Designing a nanobody against the UPF0250 protein ENK20_04230

The site on ENK20_04230, a UPF0250 protein from Gammaproteobacteria, posed a problem of mixed chemistry. Aliphatic and aromatic side chains lay among acidic and basic ones, spread over strands, helices and loops. A binder to such a surface has to cover nonpolar groups without stranding polar ones away from water. All structures and binding outcomes described here came from a computer model, and none was measured experimentally.

Target sequence: MAGDRLELPGIEFPCDFAVKAIGPAGGGLEGEVVAVVRRHAPDLGEGAVRTRPSAGGRYLAVTVRLRARSREQLERIYRELHALESVLMVL

Starting nanobody (VHH): DVQLVESGGGVVQPGGSLRLSCVASGYVYGILYMGWYRQAPGKEREKVAHINSRGYIGYADSAKGRFTISRDESKNTVYLQMNSLRPEDTAAYYCRAAESSDLQFYWGQGTLVTVSS

A model of the two together, with the target as the first chain:
Amino acid sequence: MAGDRLELPGIEFPCDFAVKAIGPAGGGLEGEVVAVVRRHAPDLGEGAVRTRPSAGGRYLAVTVRLRARSREQLERIYRELHALESVLMVL
Amino acid sequence: DVQLVESGGGVVQPGGSLRLSCVASGYVYGILYMGWYRQAPGKEREKVAHINSRGYIGYADSAKGRFTISRDESKNTVYLQMNSLRPEDTAAYYCRAAESSDLQFYWGQGTLVTVSS
């Protein structure tokens, strides 16, 4: 099942990393995204989470900053975020 | 506005291969996400594969092991290598992209893939 591997050439761990998930506004997107990230990075700092609505208000971008400690940690985060029904894309 | 142009569709026999291309142009900022979707007659459009600006690649279960997404060094062209094609892969295949500046999403016009014996 090699197709789900995260390809981050040139990255060295640990590093500061920002994960951005985008999905429909008006739902629980922020809560769902934060719950996934915190499950794998429980030491999120204050101010780690930012949200930005689209110009038309249809979408929300949720950005979570973390100290990424391994490729495996990031791969689990991306996989779980991608599996959320409310997430259209993870950047 | 971003323009997406797909190519590479056609008619192949089961077990055959096709390589789809999608070229993005007209963007002002970087392209953050490119992906492939497909829509079979009478069905809803579904994700097939995607790649983001950080190199994360994801596949739908139906594509795993048979399809490979890749992109060129400039990150404005994405490819979908489709191997071991089956009749149920018959669909219009659409490129989708996101640009960073406004959370704007774009679709291409589609390229038709027909897998028939």
């Amino acid at each position: 099942m090699a197709g789900d591997r995260l390809e981050l050439p040139g990255i060295e761990f640990p590093c500061d990393f920002a994960v951005k998930a985008i999905g429909p506004a008006g739902g629980g997107l922020e809560g769902e995204v934060v719950a996934v990230v915190r499950r794998h990075a429980p030491d999120l700092g204050e101010g780690a989470v930012r949200t930005r609505p689209s110009a038309g208000g249809r979408y929300l971008a949720v950005t979570v900053r973390l100290r990424a400690r391994s490729r495996e940690q990031l791969e689990r985060i991306y996989r779980e975020l991608h599996a959320l029904e409310s997430v259209l894309m993870v950047l | 506005d971003v323009q997406l142009v797909e190519s590479g569709g056609g008619v192949v026999q089961p077990g055959g291969s096709l390589r789809l291309s999608c070229v993005a142009s007209g963007y002002v900022y970087g392209i953050l996400y490119m992906g492939w979707y497909r829509q079979a007659p009478g069905k809803e459009r579904e994700k097939v594969a995607h790649i983001n600006s950080r190199g994360y690649i994801g596949y739908a279960d139906s594509a795993k092991g048979r399809f490979t997404i890749s992109r060129d060094e400039s990150k404005n062209t994405v490819y979908l290598q489709m191997n071991s094609l089956r009749p149920e892969d018959t669909a219009a295949y659409y490129c989708r992209a996101a640009e960073s500046s406004d959370l704007q999403f774009y679709w291409g016009q589609g390229t038709l893939v027909t897998v028939s014996s």

Residues are numbered sequentially along each chain, without an antibody numbering scheme. The model could not place the starting nanobody on the target with confidence. Each variant was compared with the parent sequence, meaning the best design up to that point.

1. G58N, in CDR2, gave a better predicted binder. The nanobody now took up a defined position, with Asn58 resting against His82 on a target helix. The new side chain may have supplied a useful contact, and replacing glycine may also have stiffened the loop. This variant became the parent sequence.

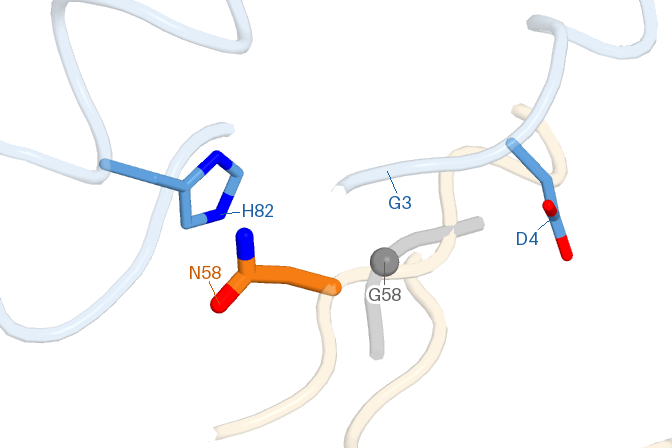
G58N is shown near target Gly3, Asp4 and His82, with the old side chain gray, the new one orange and the target's residues blue, as in all close-ups. Each close-up shows one of several predicted models, with close polar atoms joined by dashes; some don't hold up in repeat predictions, and the text doesn't count them.

2. Y56I in CDR2, together with F105L in CDR3, ranked worse, and the model no longer settled on a complex. Tyr56 had lain against target Leu6, Tyr78 and His82 and hydrogen-bonded to the backbone of Arg79. Phe105 had covered target Ile22, Tyr59 and Met89. The smaller aliphatic side chains probably replaced these rings poorly, although the loss could not be assigned to either one.

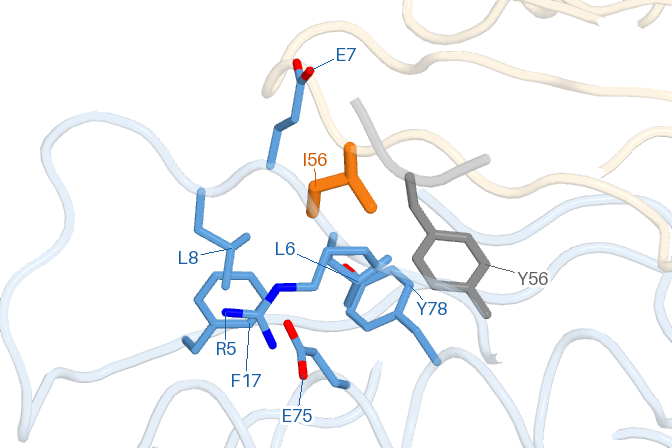
Y56I is shown with target residues including Leu6, Glu75 and Tyr78.

3. Combining N58A and Y59W in CDR2 with L103I and F105M in CDR3 left the ranking about the same. Ala58 still touched target His82, and Ile103 kept the leucine's contacts with target Ile22, Ser54 and Ala61. Met105 held target Tyr59 and Met89 but lost Ile22. Meanwhile, Trp59 reached target Gly3, and binder Lys47 gained a hydrogen bond to the backbone of target Leu88. Small gains and losses may have cancelled, and the parent sequence was retained.

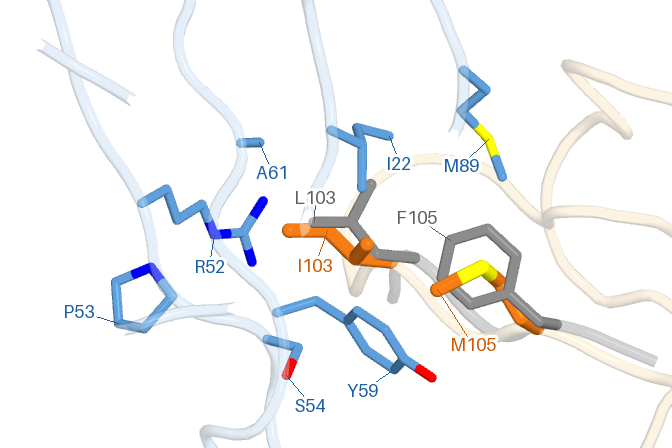
L103I and F105M are shown with target residues including Ile22, Tyr59, Ala61 and Met89.

4. The pair R54Y (CDR2) and S100E (CDR3) was predicted to strengthen binding. Arg54 had touched target Phe17 and hydrogen-bonded to Tyr78 and the backbone of Ala18. Tyr54 gave up those two bonds, kept a backbone-to-backbone bond with target Glu7, and settled among Leu6, Leu8, Phe17 and Leu91. A ring plausibly suited this nonpolar cluster better than a charged group did. Position 100 made no lasting contact before or after, but this comparison did not separate the substitutions. Both were carried forward.

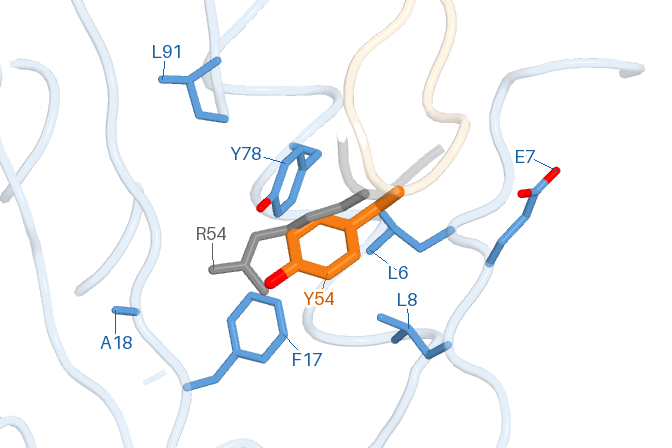
R54Y is shown with target residues including Leu6, Glu7, Leu8, Phe17 and Leu91.

5. Q104E, in CDR3, was computed to be strongly unfavorable. Gln104 had no persistent contact with the target, yet with glutamate the binder could not be placed reliably. The contacts did not explain this result, though a new negative charge could have disturbed the loop between binder Leu103 and Phe105.

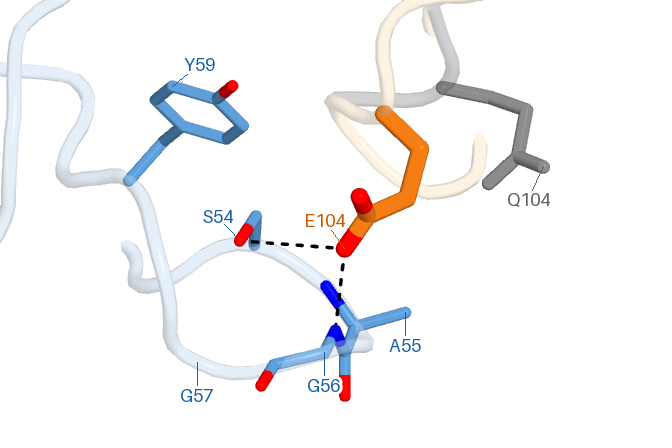
Q104E is shown near target Ser54, Ala55, Gly56, Gly57 and Tyr59.

6. A variant with L32F and Y33I in CDR1, Y54N in CDR2 and F105L in CDR3 ranked far worse and had no dependable binding position. In the parent sequence, Leu32 had touched target Leu91, Tyr33 had touched Met89, and the rings at 54 and 105 had each covered a nonpolar patch. With so much packing altered at once, no single cause could be identified.

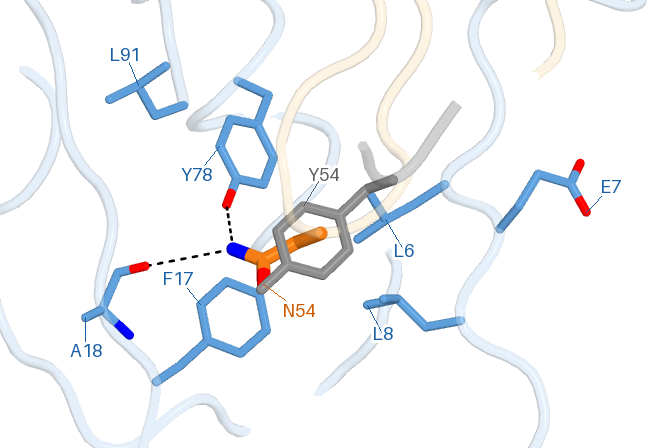
Y54N is shown with target residues including Leu6, Leu8, Phe17 and Leu91.

7. Y33G alone, in CDR1, produced a poorer predicted binder. Tyrosine had packed against target Met89, whereas glycine only grazed Met89 and Leu91. The effects spread to CDR2, where Tyr54 lost target Leu6 and Leu91, and Asn52 exchanged a hydrogen bond to the backbone of target Val90 for packing on Leu91. Binder Glu100 gained a salt bridge and a backbone hydrogen bond with target Arg52. In this sequence, the gains apparently did not repay the lost packing, and the substitution was set aside.

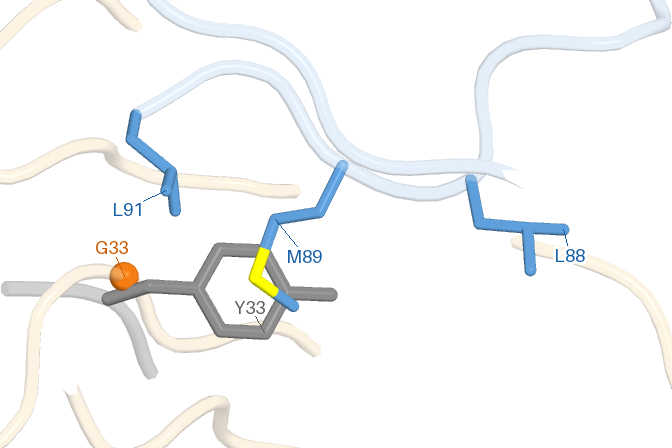
Y33G is shown with target Leu88, Met89 and Leu91.

8. With L32G in CDR1 and Y56K, I57S and N58H in CDR2, the nanobody was much less likely to bind, by the model. No convincing complex remained. Leu32 had touched target Leu91, while Tyr56 had spanned Asp4, Leu6, Tyr78 and His82 and bonded to the Arg79 backbone. Ile57 had packed on target Gly3 and shared a backbone hydrogen bond with it, and Asn58 had met His82. Replacing three consecutive contact residues may have disrupted this stretch of CDR2, but their individual effects were unresolved.

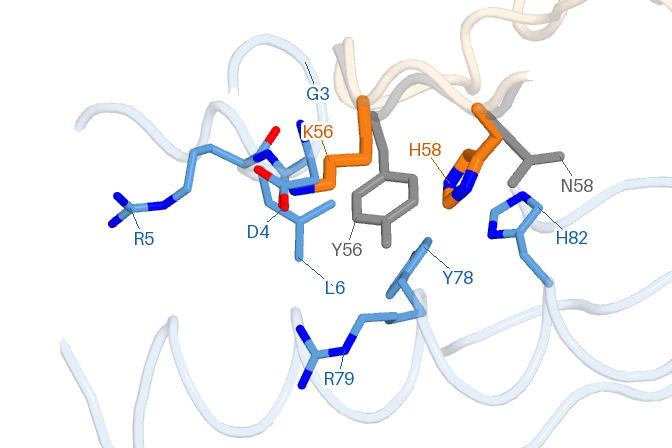
Y56K and N58H are shown near target Asp4, Leu6, Tyr78, Arg79 and His82, with the variant laid onto the parent sequence's pose.

9. S101V, in CDR3, made little difference to predicted binding. Neither serine nor valine held a steady contact with the target, so the added nonpolar surface presumably had nothing to cover. Serine was kept.

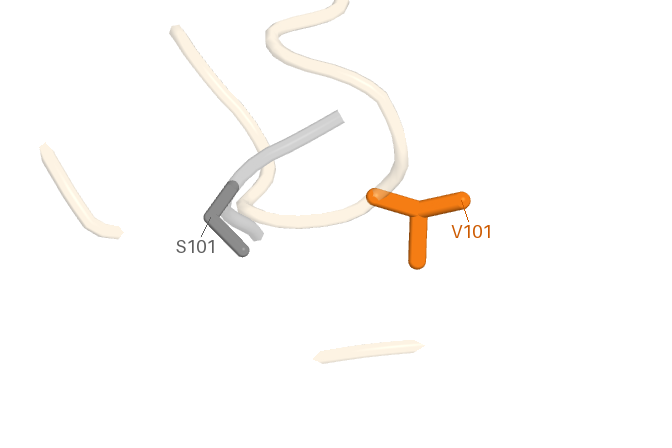
S101V is shown with the parent sequence laid onto the variant's pose and no target residue near enough to draw.

10. The combination of Y33F (CDR1), Y56K and N58V (CDR2), and S101A (CDR3) was predicted to weaken binding greatly. The binder's position became uncertain. Tyr33 had met target Met89 and Asn58 had met His82, while Ser101 had no regular partner. Y56K was a reasonable suspect, since it exchanged a broadly packed ring for a flexible positive side chain near target Arg79, but it was not tested alone.

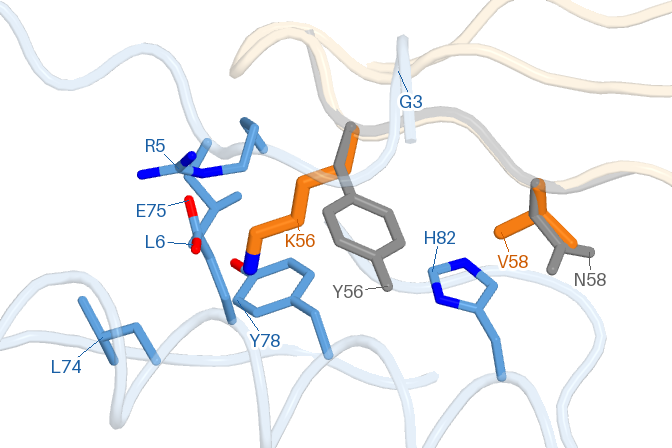
Y56K and N58V are shown near target Leu6, Glu75, Tyr78 and His82, with the variant laid onto the parent sequence's pose.

11. G55L, in CDR2, ranked far worse. Gly55 had only brushed target Gly3, Arg5 and Glu7, yet leucine left the model without a reliable complex. Lying between binder Tyr54 and Tyr56, glycine may have allowed a tight turn or close approach that a bulky side chain could not.

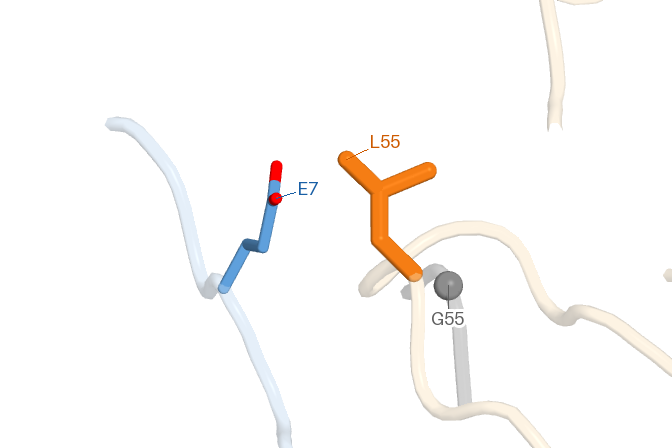
G55L is shown beside target Glu7.

12. Y54N by itself, in CDR2, gave a far poorer predicted binder, with no well-defined position on the target. A short polar amide probably could not cover target Leu6, Leu8, Phe17 and Leu91 as the ring had. This substitution was enough to reproduce the outcome of variant 6, which therefore said little about its other three.

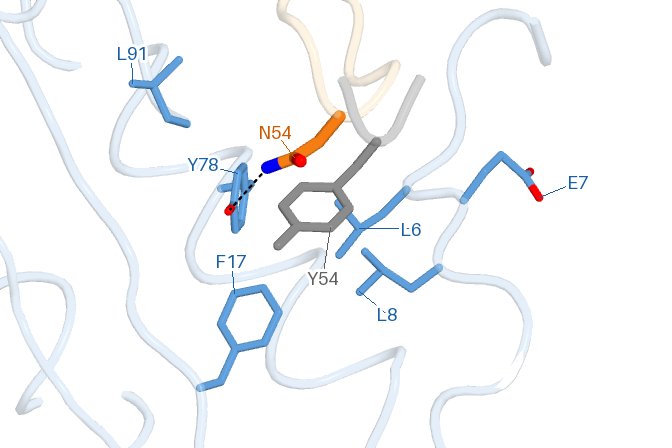
Y54N is shown with target residues including Leu6, Glu7, Leu8, Phe17 and Leu91.

13. Y54L, G55L and N58G in CDR2, joined by F105L in CDR3, were computed to be highly unfavorable. The model could not position this variant with confidence. It lacked both rings that had covered the nonpolar patches, as well as the side chain that had met target His82. Because G55L had a similar effect alone, the result did not establish whether leucine could serve at 54 or 105.

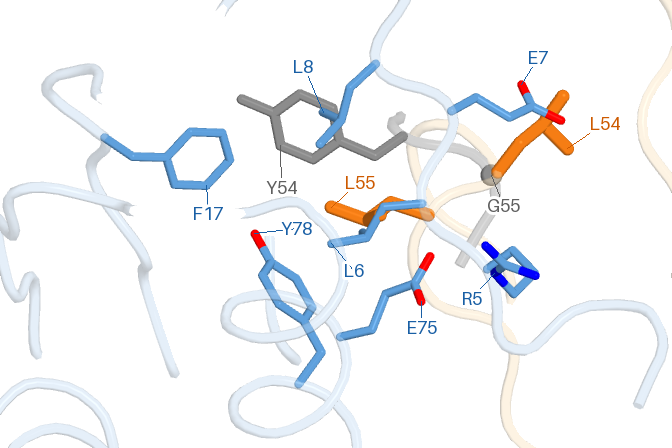
Y54L and G55L are shown near target Leu6, Glu7, Leu8 and Phe17, with the variant laid onto the parent sequence's pose.

14. Y54R, restoring the original CDR2 residue, made binding much less likely in the model. The interface around target Leu6, Leu8, Phe17 and Leu91 was no longer predicted with confidence. Arginine had been compatible with a complex when position 100 was serine, so its effect depended on context. With Glu100 held constant, however, tyrosine was clearly preferred, which supported Tyr54 as the source of the gain in variant 4.

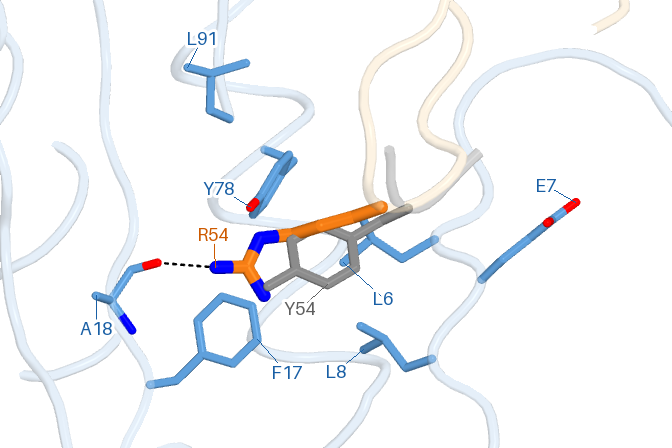
Y54R is shown with target residues including Leu6, Leu8, Phe17, Ala18 and Tyr78.

15. L32S and Y33G in CDR1, combined with S101D and L103V in CDR3, ranked better. Ser32 and Gly33 made only glancing contact with the target, and binder Asn52 and Tyr54 shifted their contacts as in variant 7. However, Val103 kept target Ile22, Ser54 and Ala61 while adding Arg52, Pro53 and Tyr59, and the backbone of Asp101 hydrogen-bonded to target Arg52. Binder Arg96 now reached target Met89, and Tyr56 reached Glu75. A closer fit of CDR3 may have outweighed the cost seen for Y33G alone, although none of the other three substitutions was isolated. All four entered the parent sequence.

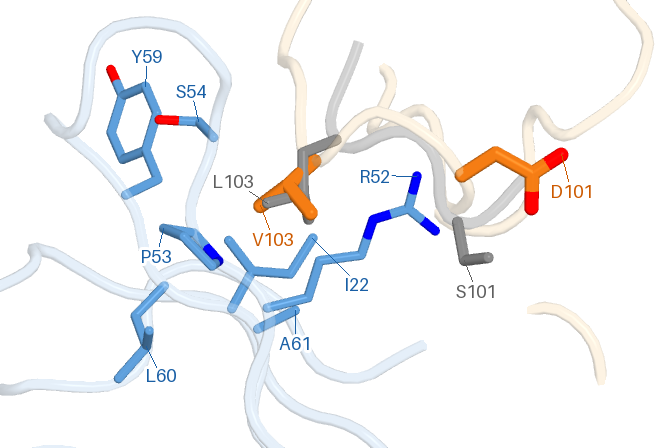
L103V and S101D are shown with target residues including Ile22, Arg52, Pro53, Tyr59 and Ala61.

16. N58S, in CDR2, was predicted to weaken binding sharply and was not kept. Serine still touched target His82, so the contacts did not account for the loss. Side-chain size alone was also an inadequate explanation, because alanine had been tolerated among the substitutions of variant 3.

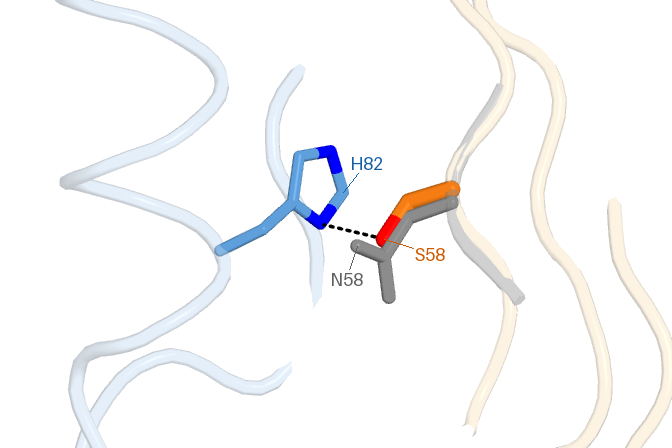
N58S is shown beside target His82.

17. E99D, in CDR3, gave a far better predicted binder and was adopted. Neither acid made a sustained contact with the target. Nearby, however, the backbone of binder Glu100 gained a hydrogen bond to target Arg52, and Val103 extended its packing to target Leu60. Shortening the side chain by one methylene group preserved the charge and may have favored a loop shape that fitted the target's strands more closely.

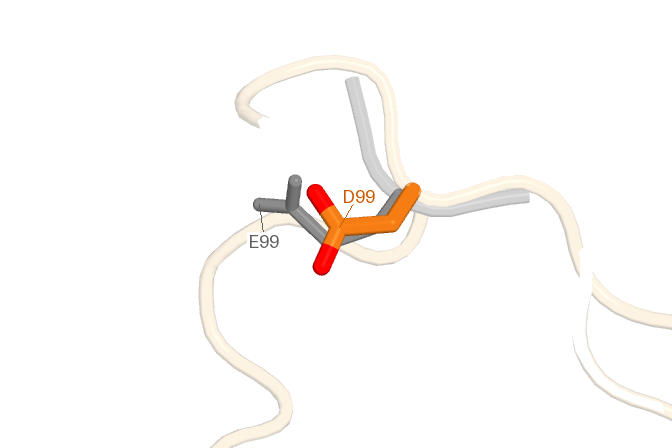
E99D is shown with no target residue near enough to draw.

Variant 17 was the best design overall. It carried L32S, Y33G, R54Y, G58N, E99D, S100E, S101D and L103V, ranked far above the starting nanobody, and had a confidently modelled interface.

Final sequence: DVQLVESGGGVVQPGGSLRLSCVASGYVYGISGMGWYRQAPGKEREKVAHINSYGYINYADSAKGRFTISRDESKNTVYLQMNSLRPEDTAAYYCRAADEDDVQFYWGQGTLVTVSS

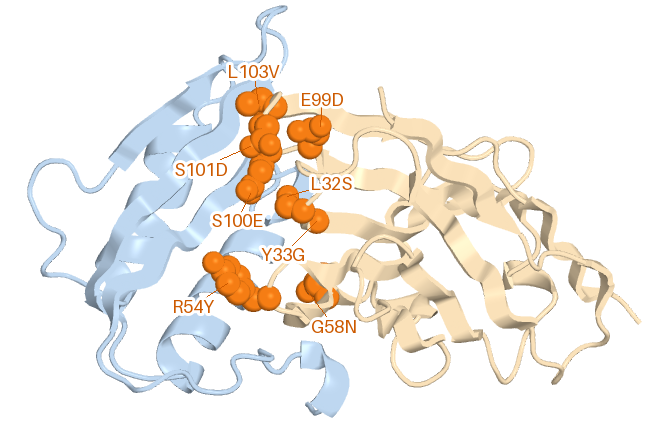
The whole final complex is shown with the target pale blue, the binder pale orange and the side chains that differ from the start as orange spheres.

The predictions favored an interface carried mainly by CDR2 and CDR3. In CDR2, they favored tyrosine at 54, packed on target Leu8 and Phe17 with its backbone bonded to Glu7, followed by glycine at 55 and asparagine at 58 against target His82. Tyr56 spanned target Asp4, Leu6 and the helix from Glu75 to His82, although its importance was inferred from contacts and combined substitutions.

In CDR3, the favored design placed compact Val103 against target Ile22 and the strands around Arg52 and Ala61, with Phe105 over target Ile22, Tyr59, Leu88 and Met89. It had aspartate at 99, a salt bridge from Glu100 to target Lys20, and hydrogen bonds from the backbones of 100 and 101 to target Arg52. Binder His50 and Arg96 covered target Met89, while Ser32 and Asn52 met Leu91.

The predictions disfavored asparagine or arginine in place of Tyr54, leucine at 55, serine at 58 and glutamate at 104. Glycine at 33 was favored only alongside its accompanying substitutions. Positions with little or no target contact also deserved care, since changes at 55, 99 and 104 all had large effects on predicted binding.